Target, the DRBM domain of ribonuclease 3 from Dehalococcoides mccartyi: DYKSRLQELIQAQLQLTPRYRITNFSGPEHNRLFIAEVYAEDRVFAEGSGRSKKEAETNAAKVALQQFEN

Starting binder, a 120-residue nanobody: QVQLQESGGGLVQAGGSLRLSCAASGSLSDDIDLDWDRQAPGKQRELVATISGDGSPLYADSVKGRFTISRDNAKNTVYLQMNSLKPEDTAVYYCNADRENDDGNDDYYWGQGTQVTVSS

Co-folded model of the target and the binder:
């Protein structure tokens, strides 16, 4: 949901398509932390964290939306 | 649907090298994160290396500097170059893919695994 909303906003305002990458992971298997960035071209929009890669990416999208919707 | 097949495992002496391959029967051309995991007998599975769709690699501390993940989209193949192998690297290595489909849900795909045995 947040990823889709961000894609629509970034495409409409910047004519870019956001991409995601995992920049860090740490912790034991049962308590692992992932860090993700959402970016386009050379511009990083936001960073997020989560216990899974999907959660980290979704949280990065959420942070980015807050920045664009203000 | 994506199917993943690992290969390149085998027996090697400590200090040696192996290159694992993960061939996909679908497309790897998009922003799909690809992971190599491993599981030693009686141990929990651990993430070893990941390569994001943009080509960015990331490694577990236990393998940094020794393993290199890479991707060849023309061949729909992901590689794990394993150098300076240690007996502790003995495990079944699994390739997996995480792809977000059109409805925003993730699809997870796993291979059958390939055995790597490092003798001292």
């Amino acid at each position: 949901d947040y990823k889709s909303r961000l894609q629509e906003l970034i495409q409409a305002q910047l004519q870019l398509t956001p991409r995601y990458r995992i920049t860090n992971f740490s912790g034991p298997e049962h308590n692992r932390l992932f860090i993700a960035e959402v970016y386009a071209e050379d511009r990083v929009f936001a960073e997020g964290s989560g216990r899974s890669k999907k959660e980290a990416e979704t949280n990065a999208a959420k942070v980015a939306l807050q920045q664009f919707e203000n | 649907q994506v199917q993943l097949q690992e290969s390149g495992g085998g027996l090697v002496q400590a200090g040696g090298s192996l290159r694992l391959s993960c061939a996909a029967s679908g497309s790897l051309s998009d922003d799909i994160d690809l992971d190599w995991d491993r599981q030693a007998p009686g141990k929990q599975r651990e993430l070893v290396a990941t390569i994001s769709g943009d080509g960015s690699p990331l490694y577990a501390d236990s393998v940094k500097g020794r393993f290199t993940i890479s991707r060849d989209n023309a061949k729909n193949t992901v590689y794990l170059q394993m150098n300076s192998l240690k007996p502790e690297d003995t495990a079944v290595y699994y390739c997996n893919a995480d792809r977000e489909n059109d409805d925003g849900n993730d699809d997870y795909y796993w291979g059958q695994g390939t055995q790597v045995t490092v003798s001292s």

The target site combines strand residues (Arg19 to Phe25, Phe34, Tyr39), a lysine-rich helical patch (Lys3, Ser4, Lys53, Lys54, Glu57) and neighbouring loops. Numbering is sequential along each chain, not by an antibody scheme. Below, residues belong to the binder unless introduced as the target's.

All structures and outcomes come from comparing computed models, not from measurement. Each mutant is made from and judged against the reference, the best design so far.

## Mutant 1

Q: Asp31 and Gly53 have no stable contacts, and Asn105 grazes target Lys54. Does p.Asp31Trp + p.Gly53Asn + p.Asn105Thr undermine the starting design?

A: Yes, predicted binding falls. No reliable pose emerges, so the cause is unclear.

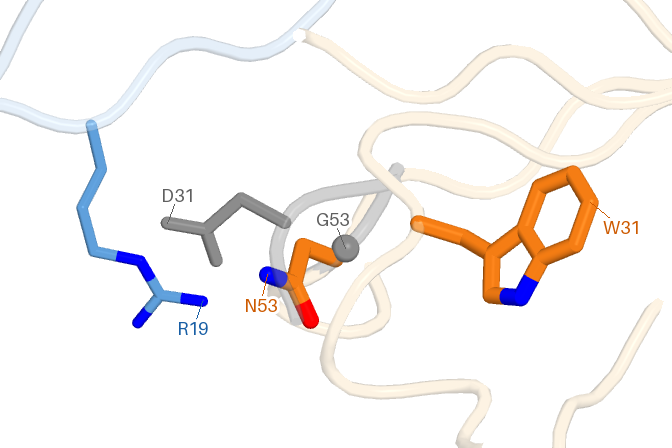
p.Asp31Trp + p.Gly53Asn on the earlier pose near target Arg19, with old side chains gray, new ones orange and target residues blue. In every panel, a dashed line is a polar contact in that particular model; some don't hold up in repeat predictions, and the text doesn't count them.

## Mutant 2

Q: In CDR1, Asp33 lies near another negative charge, target Glu57. Is binding lost with p.Asp33Tyr?

A: No, a gain is predicted, and this becomes the reference. Tyr33 packs against target Arg21, Ile22, Lys53 and Glu57, hydrogen-bonding to the last. It probably helps by replacing repulsion with a ring that fits between strand and helix.

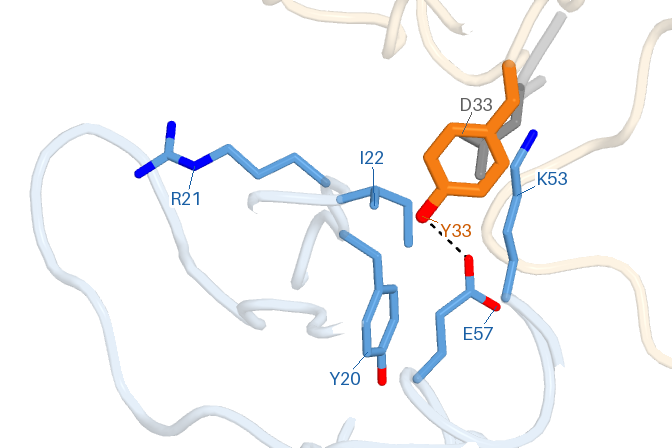
p.Asp33Tyr among target Arg21, Ile22, Lys53 and Glu57.

## Mutant 3

Q: Asp35 forms a salt bridge with target Lys53, and Gly53 brushes target Arg19. What verdict would you give p.Asp35Glu + p.Gly53Ser?

A: Unfavourable; modelled binding goes down. The bridge may need the shorter acid, but without a dependable pose neither mutation can be singled out.

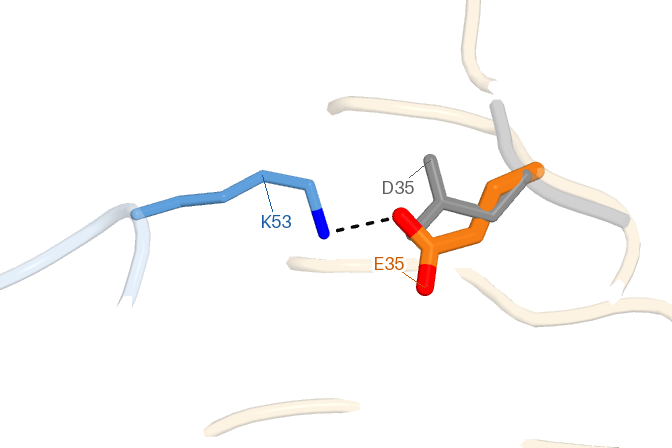
p.Asp35Glu beside target Lys53.

## Mutant 4

Q: Tyr33 spans the target's strand and helix, while Asp103 sits near target Asp1. Does p.Tyr33Asp + p.Asp103Ser do anything to binding?

A: Yes, it is predicted to weaken it. The pose shifts and Ser103 finds no partner. Asp33 pairs with target Lys53 but again faces target Glu57, apparently a poor exchange for the ring.

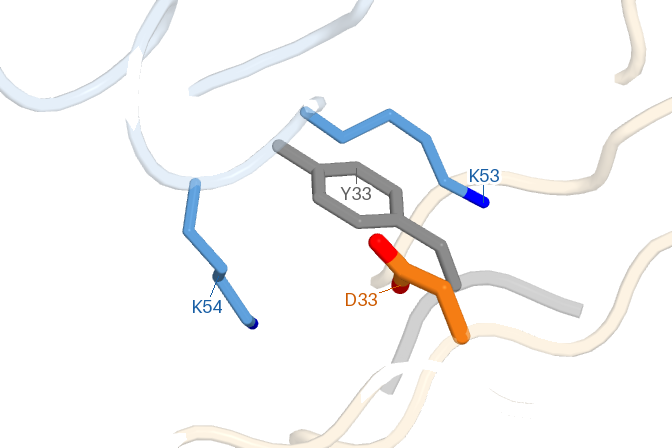
p.Tyr33Asp near target Lys53 and Lys54, with the old binder laid onto the new pose.

## Mutant 5

Q: In CDR2, Ser52 hydrogen-bonds to the target's Ile22 backbone, Asp54 pairs with target Arg21, and Tyr59 skims target Phe25. Would p.Ser52Leu + p.Asp54Met + p.Tyr59Ile make binding weaker or stronger?

A: Weaker, by prediction. Leu52 touches target Arg21 but lacks the hydrogen bond, and Met54 disengages. This strand edge seems to prefer polar partners.

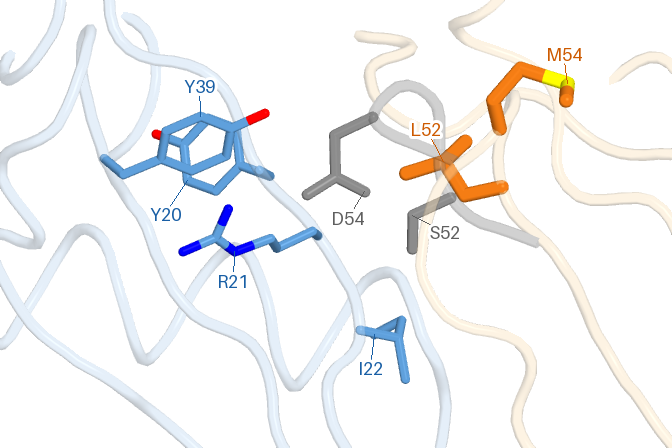
p.Ser52Leu + p.Asp54Met near target Arg21, Ile22 and Tyr39.

## Mutant 6

Q: Tyr33 and Ser52 meet target Arg21 and Ile22, and Leu58 lies along target Ile22 to Phe25. Does p.Tyr33Trp + p.Ser52Gln + p.Leu58Ser undermine the reference?

A: Yes, computed binding drops sharply, and the pose is uncertain. Larger residues at 33 and 52 may crowd the strand, while serine may be too short at 58.

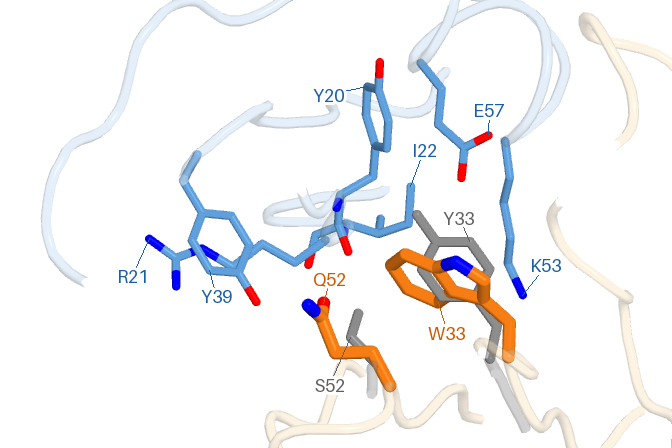
p.Tyr33Trp + p.Ser52Gln on the earlier pose, near target Arg21, Ile22 and Glu57.

## Mutant 7

Q: Ser52 bonds to the target's Ile22 backbone, while Asp98 in CDR3 has no lasting contact. Is binding lost with p.Ser52Asn + p.Asp98Glu?

A: No, predicted binding improves, and both mutations carry forward. Asn52 keeps the bond and adds packing on target Ile22. Glu98 reaches target Lys53 and Lys54, plausibly through its extra length. Either could be responsible.

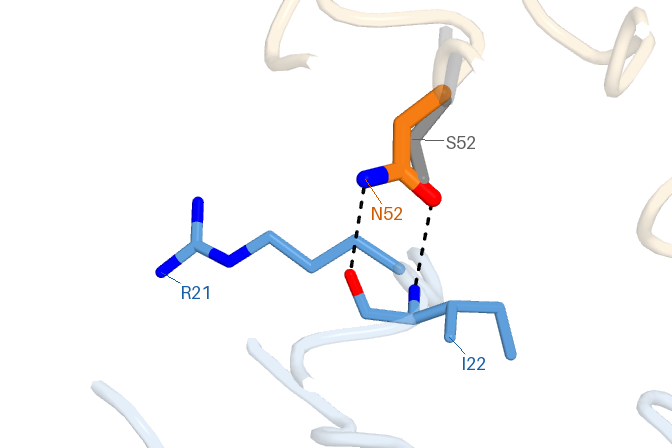
p.Ser52Asn beside target Arg21 and Ile22.

## Mutant 8

Q: Neither Ser56 nor Tyr108 consistently touches the target. What is your verdict on p.Ser56Phe + p.Tyr108Asn?

A: Neutral; modelled binding is flat, and the reference stays. Phe56 rests on target Arg21, while Asn108 remains free. The pose shifts, with Asn52 leaving target Ile22 for target Tyr20 and Tyr39, so gains and losses may cancel.

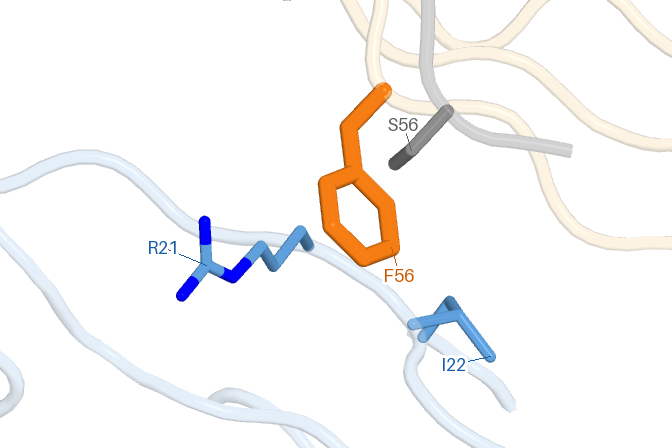
p.Ser56Phe near target Arg21 and Ile22.

## Mutant 9

Q: Tyr33 bonds to target Glu57, Asn52 bonds to target Ile22, and Asp103 is now unengaged. Does p.Tyr33Asp + p.Asn52Asp + p.Asp103Ser affect binding at all?

A: Yes, it greatly weakens predicted binding, leaving no trustworthy pose. Aspartate offers neither a ring nor a side-chain hydrogen-bond donor, which may matter at 33 and 52.

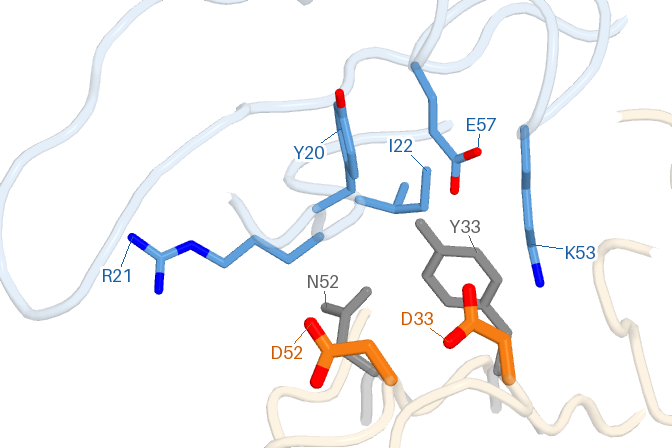
p.Tyr33Asp + p.Asn52Asp on the earlier pose, near target Ile22, Lys53 and Glu57.

## Mutant 10

Q: Asn52 contacts target Arg21 and Ile22, and Ser56 has no regular partner. Would p.Asn52Gln + p.Ser56Lys make binding weaker or stronger?

A: Weaker is the prediction. Gln52 bonds to the target's Tyr20 backbone, Lys56 stays unpaired, and salt bridges to target Arg19 and Arg21 disappear. Glutamine may be too long, or lysine unwelcome near arginines.

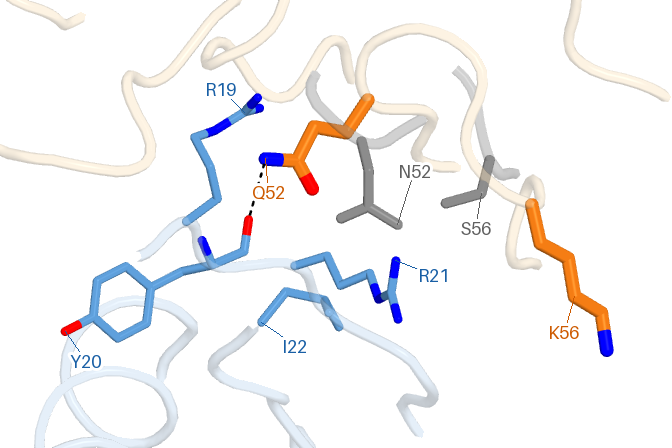
p.Asn52Gln + p.Ser56Lys along target Arg19 to Ile22.

## Mutant 11

Q: Asp30 pairs with target Arg19, Ser56 is free, and Leu58 covers target Ile22 to Phe25. Does p.Asp30Ser + p.Ser56Phe + p.Leu58Glu undermine the reference?

A: No, it builds on its predicted binding and replaces it. Ser30 keeps a backbone bond to target Arg19, whose salt bridge passes to Asp31. Glu58 preserves leucine's packing, Phe56 meets target Arg21, and Asn52 switches to target Tyr20 and Tyr39. Given mutant 8, Phe56 alone may not explain the gain.

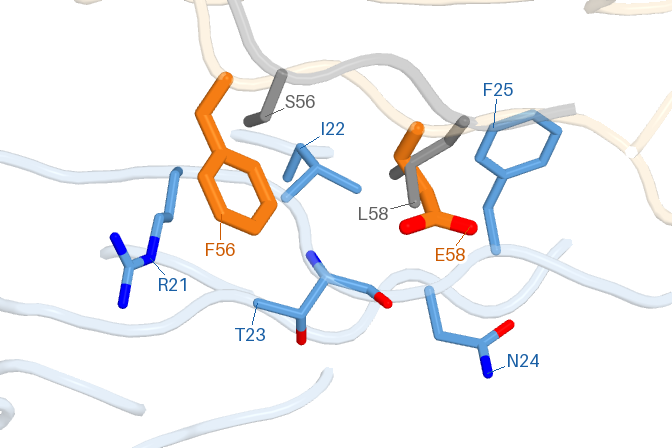
p.Leu58Glu + p.Ser56Phe along target Arg21 to Phe25.

## Mutant 12

Q: Ser30, Tyr33 and Asn52 hydrogen-bond to target Arg19, Glu57 and Tyr20, respectively. Is binding lost with p.Ser30Leu + p.Tyr33Asp + p.Asn52Gln?

A: Yes, computed binding declines steeply, and the binder cannot be placed reliably. Losing Tyr33 is a likely cause, perhaps compounded by Gln52.

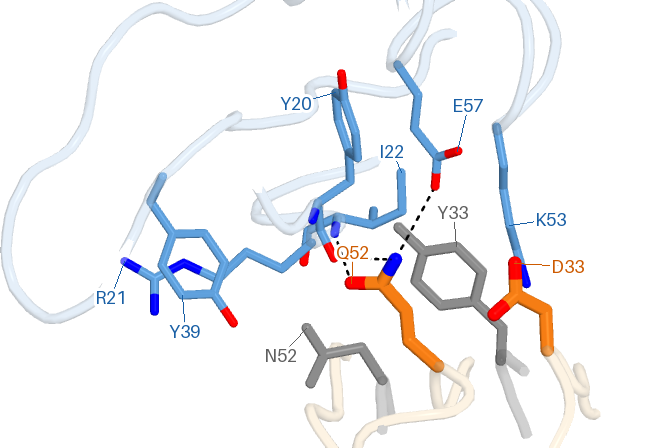
p.Asn52Gln + p.Tyr33Asp near target Tyr20, Tyr39 and Glu57.

## Mutant 13

Q: Tyr33 bonds to target Glu57, while Asn52 and Asp54 both bond to target Tyr39. How would you judge p.Tyr33Glu + p.Asn52Asp + p.Asp54Pro?

A: Very unfavourable; predicted binding plunges, with no clear pose. Glu33 probably restores the repulsion, and proline may distort CDR2.

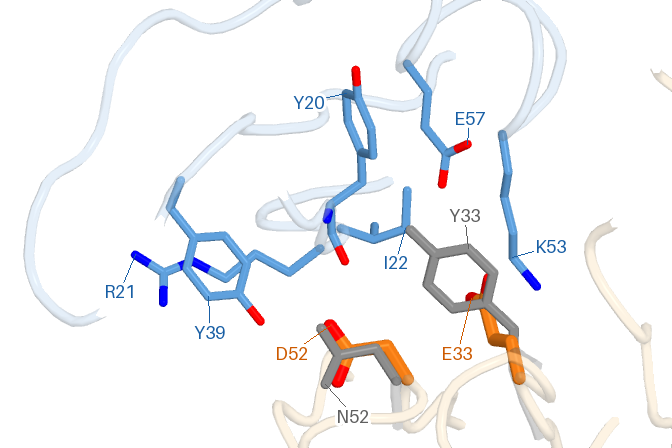
p.Tyr33Glu + p.Asn52Asp on the earlier pose, near target Tyr20, Tyr39 and Glu57.

## Mutant 14

Q: Leu28 and Ile32 lack stable contacts, and Glu100 in CDR3 bridges target Lys3 and Lys54. Does p.Leu28Ile + p.Ile32Tyr + p.Glu100Asp do anything to binding?

A: Yes, it strengthens modelled binding and becomes the reference. Asp100 keeps both bridges and packs against target Lys54, despite lying near target Glu57. Asp106 also pairs with that lysine. Ile28 and Tyr32 remain unengaged, suggesting a better CDR3 fit, though they could act indirectly.

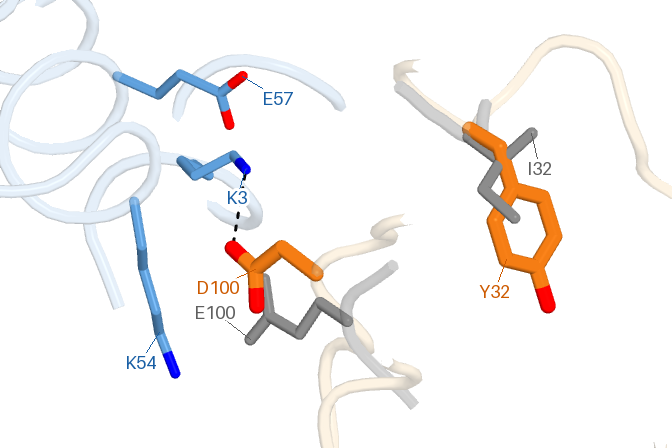
p.Glu100Asp + p.Ile32Tyr with target Lys3, Lys54 and Glu57.

## Mutant 15

Q: Ser30 has a backbone hydrogen bond with target Arg19. Would p.Ser30Glu make binding weaker or stronger?

A: Probably neither; the predictions are roughly equal, so Ser30 stays. Glu30 keeps the bond, which presumably depends little on the side chain.

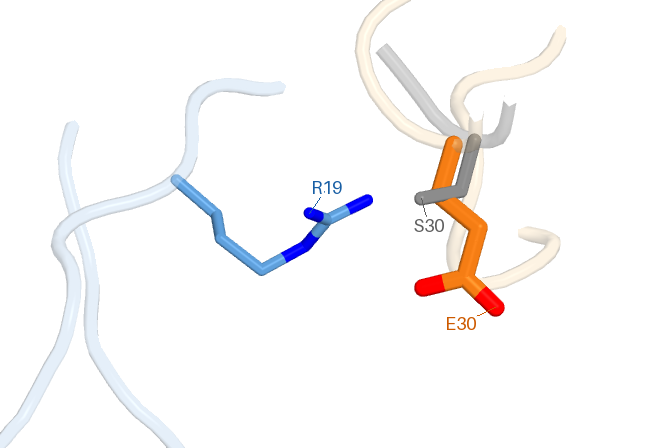
p.Ser30Glu beside target Arg19.

## Mutant 16

Q: Asn52 bonds to target Tyr20 and Tyr39, Glu58 lines the target strand, and Asp100 bridges target Lys3 and Lys54. Does p.Asn52Ser + p.Glu58Leu + p.Asp100Glu undermine this arrangement?

A: Yes, predicted binding is far weaker. Ser52 returns to target Ile22, and Leu58 packs much as glutamate does. Glu100 loses the bridge to target Lys54 and sits near target Asp1 and Glu57. These contacts point toward 52 and 100, though neither is tested alone.

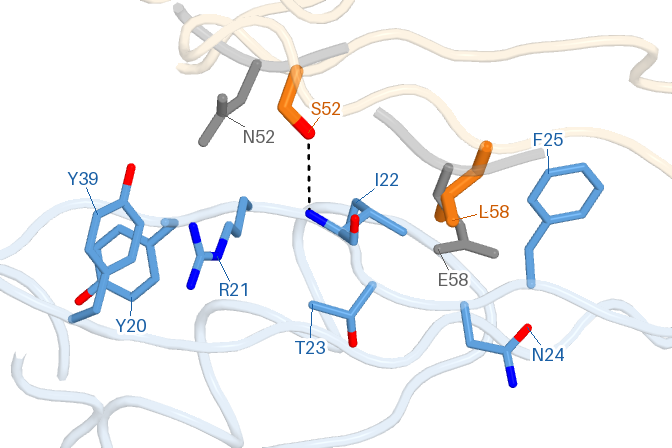
p.Glu58Leu + p.Asn52Ser near target Tyr20 to Phe25 and Tyr39.

## Mutant 17

Q: Tyr33 packs between the target's strand and helix, Asp35 pairs with target Lys53, and Asp54 with target Arg19. Is binding lost with p.Tyr33Ala + p.Asp35Asn + p.Asp54Glu?

A: Yes, a large decline is predicted. Ala33 only grazes target Lys53, Asn35 trades its salt bridge for a hydrogen bond, and Glu54 retains aspartate's contacts. The missing ring and charge are the likeliest causes.

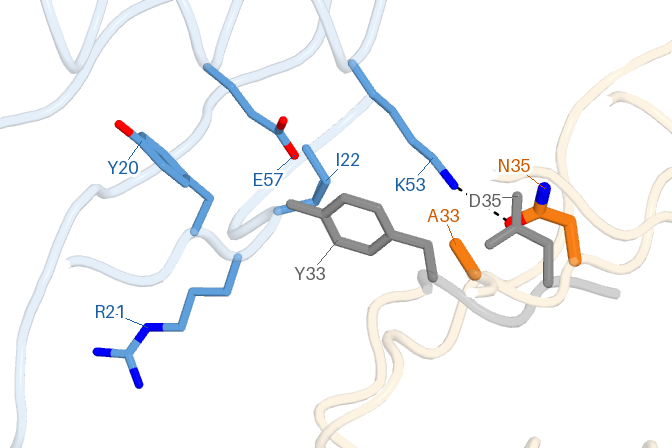
p.Tyr33Ala + p.Asp35Asn near target Ile22, Lys53 and Glu57.

## What the target wants

Mutant 14 is the best overall, with predicted binding far above the start: QVQLQESGGGLVQAGGSLRLSCAASGSISSDYYLDWDRQAPGKQRELVATINGDGFPEYADSVKGRFTISRDNAKNTVYLQMNSLKPEDTAVYYCNAERDNDDGNDDYYWGQGTQVTVSS

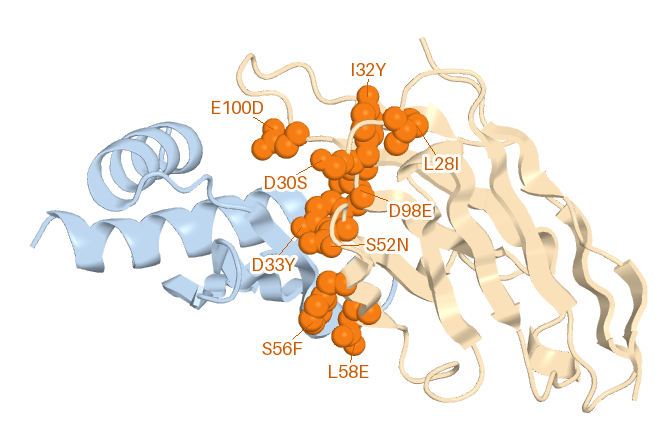
The final complex, with the target pale blue, the binder pale orange and side chains changed from the start as orange spheres.

The predictions most clearly favour tyrosine at 33, packing between strand and helix and bonding to target Glu57. It is the only gain traced to a single mutation.

Along the target strand, they favour a compact amide at 52, an acid at 54 for target Arg19, and enough length at 58 to lie along target Ile22 to Phe25. Phe56 can cover target Arg21, while Leu47, Thr50 and Ala60 surround target Phe25. The target's lysines appear to want acids of suitable reach: aspartate at 35, 100 and 106, and glutamate at 98.

The predictions disfavour an acid at 33. With less certainty, because the mutations come in groups, they also argue against alanine or tryptophan there, leucine, glutamine or aspartate at 52, nonpolar residues at 54, and replacing Asp35.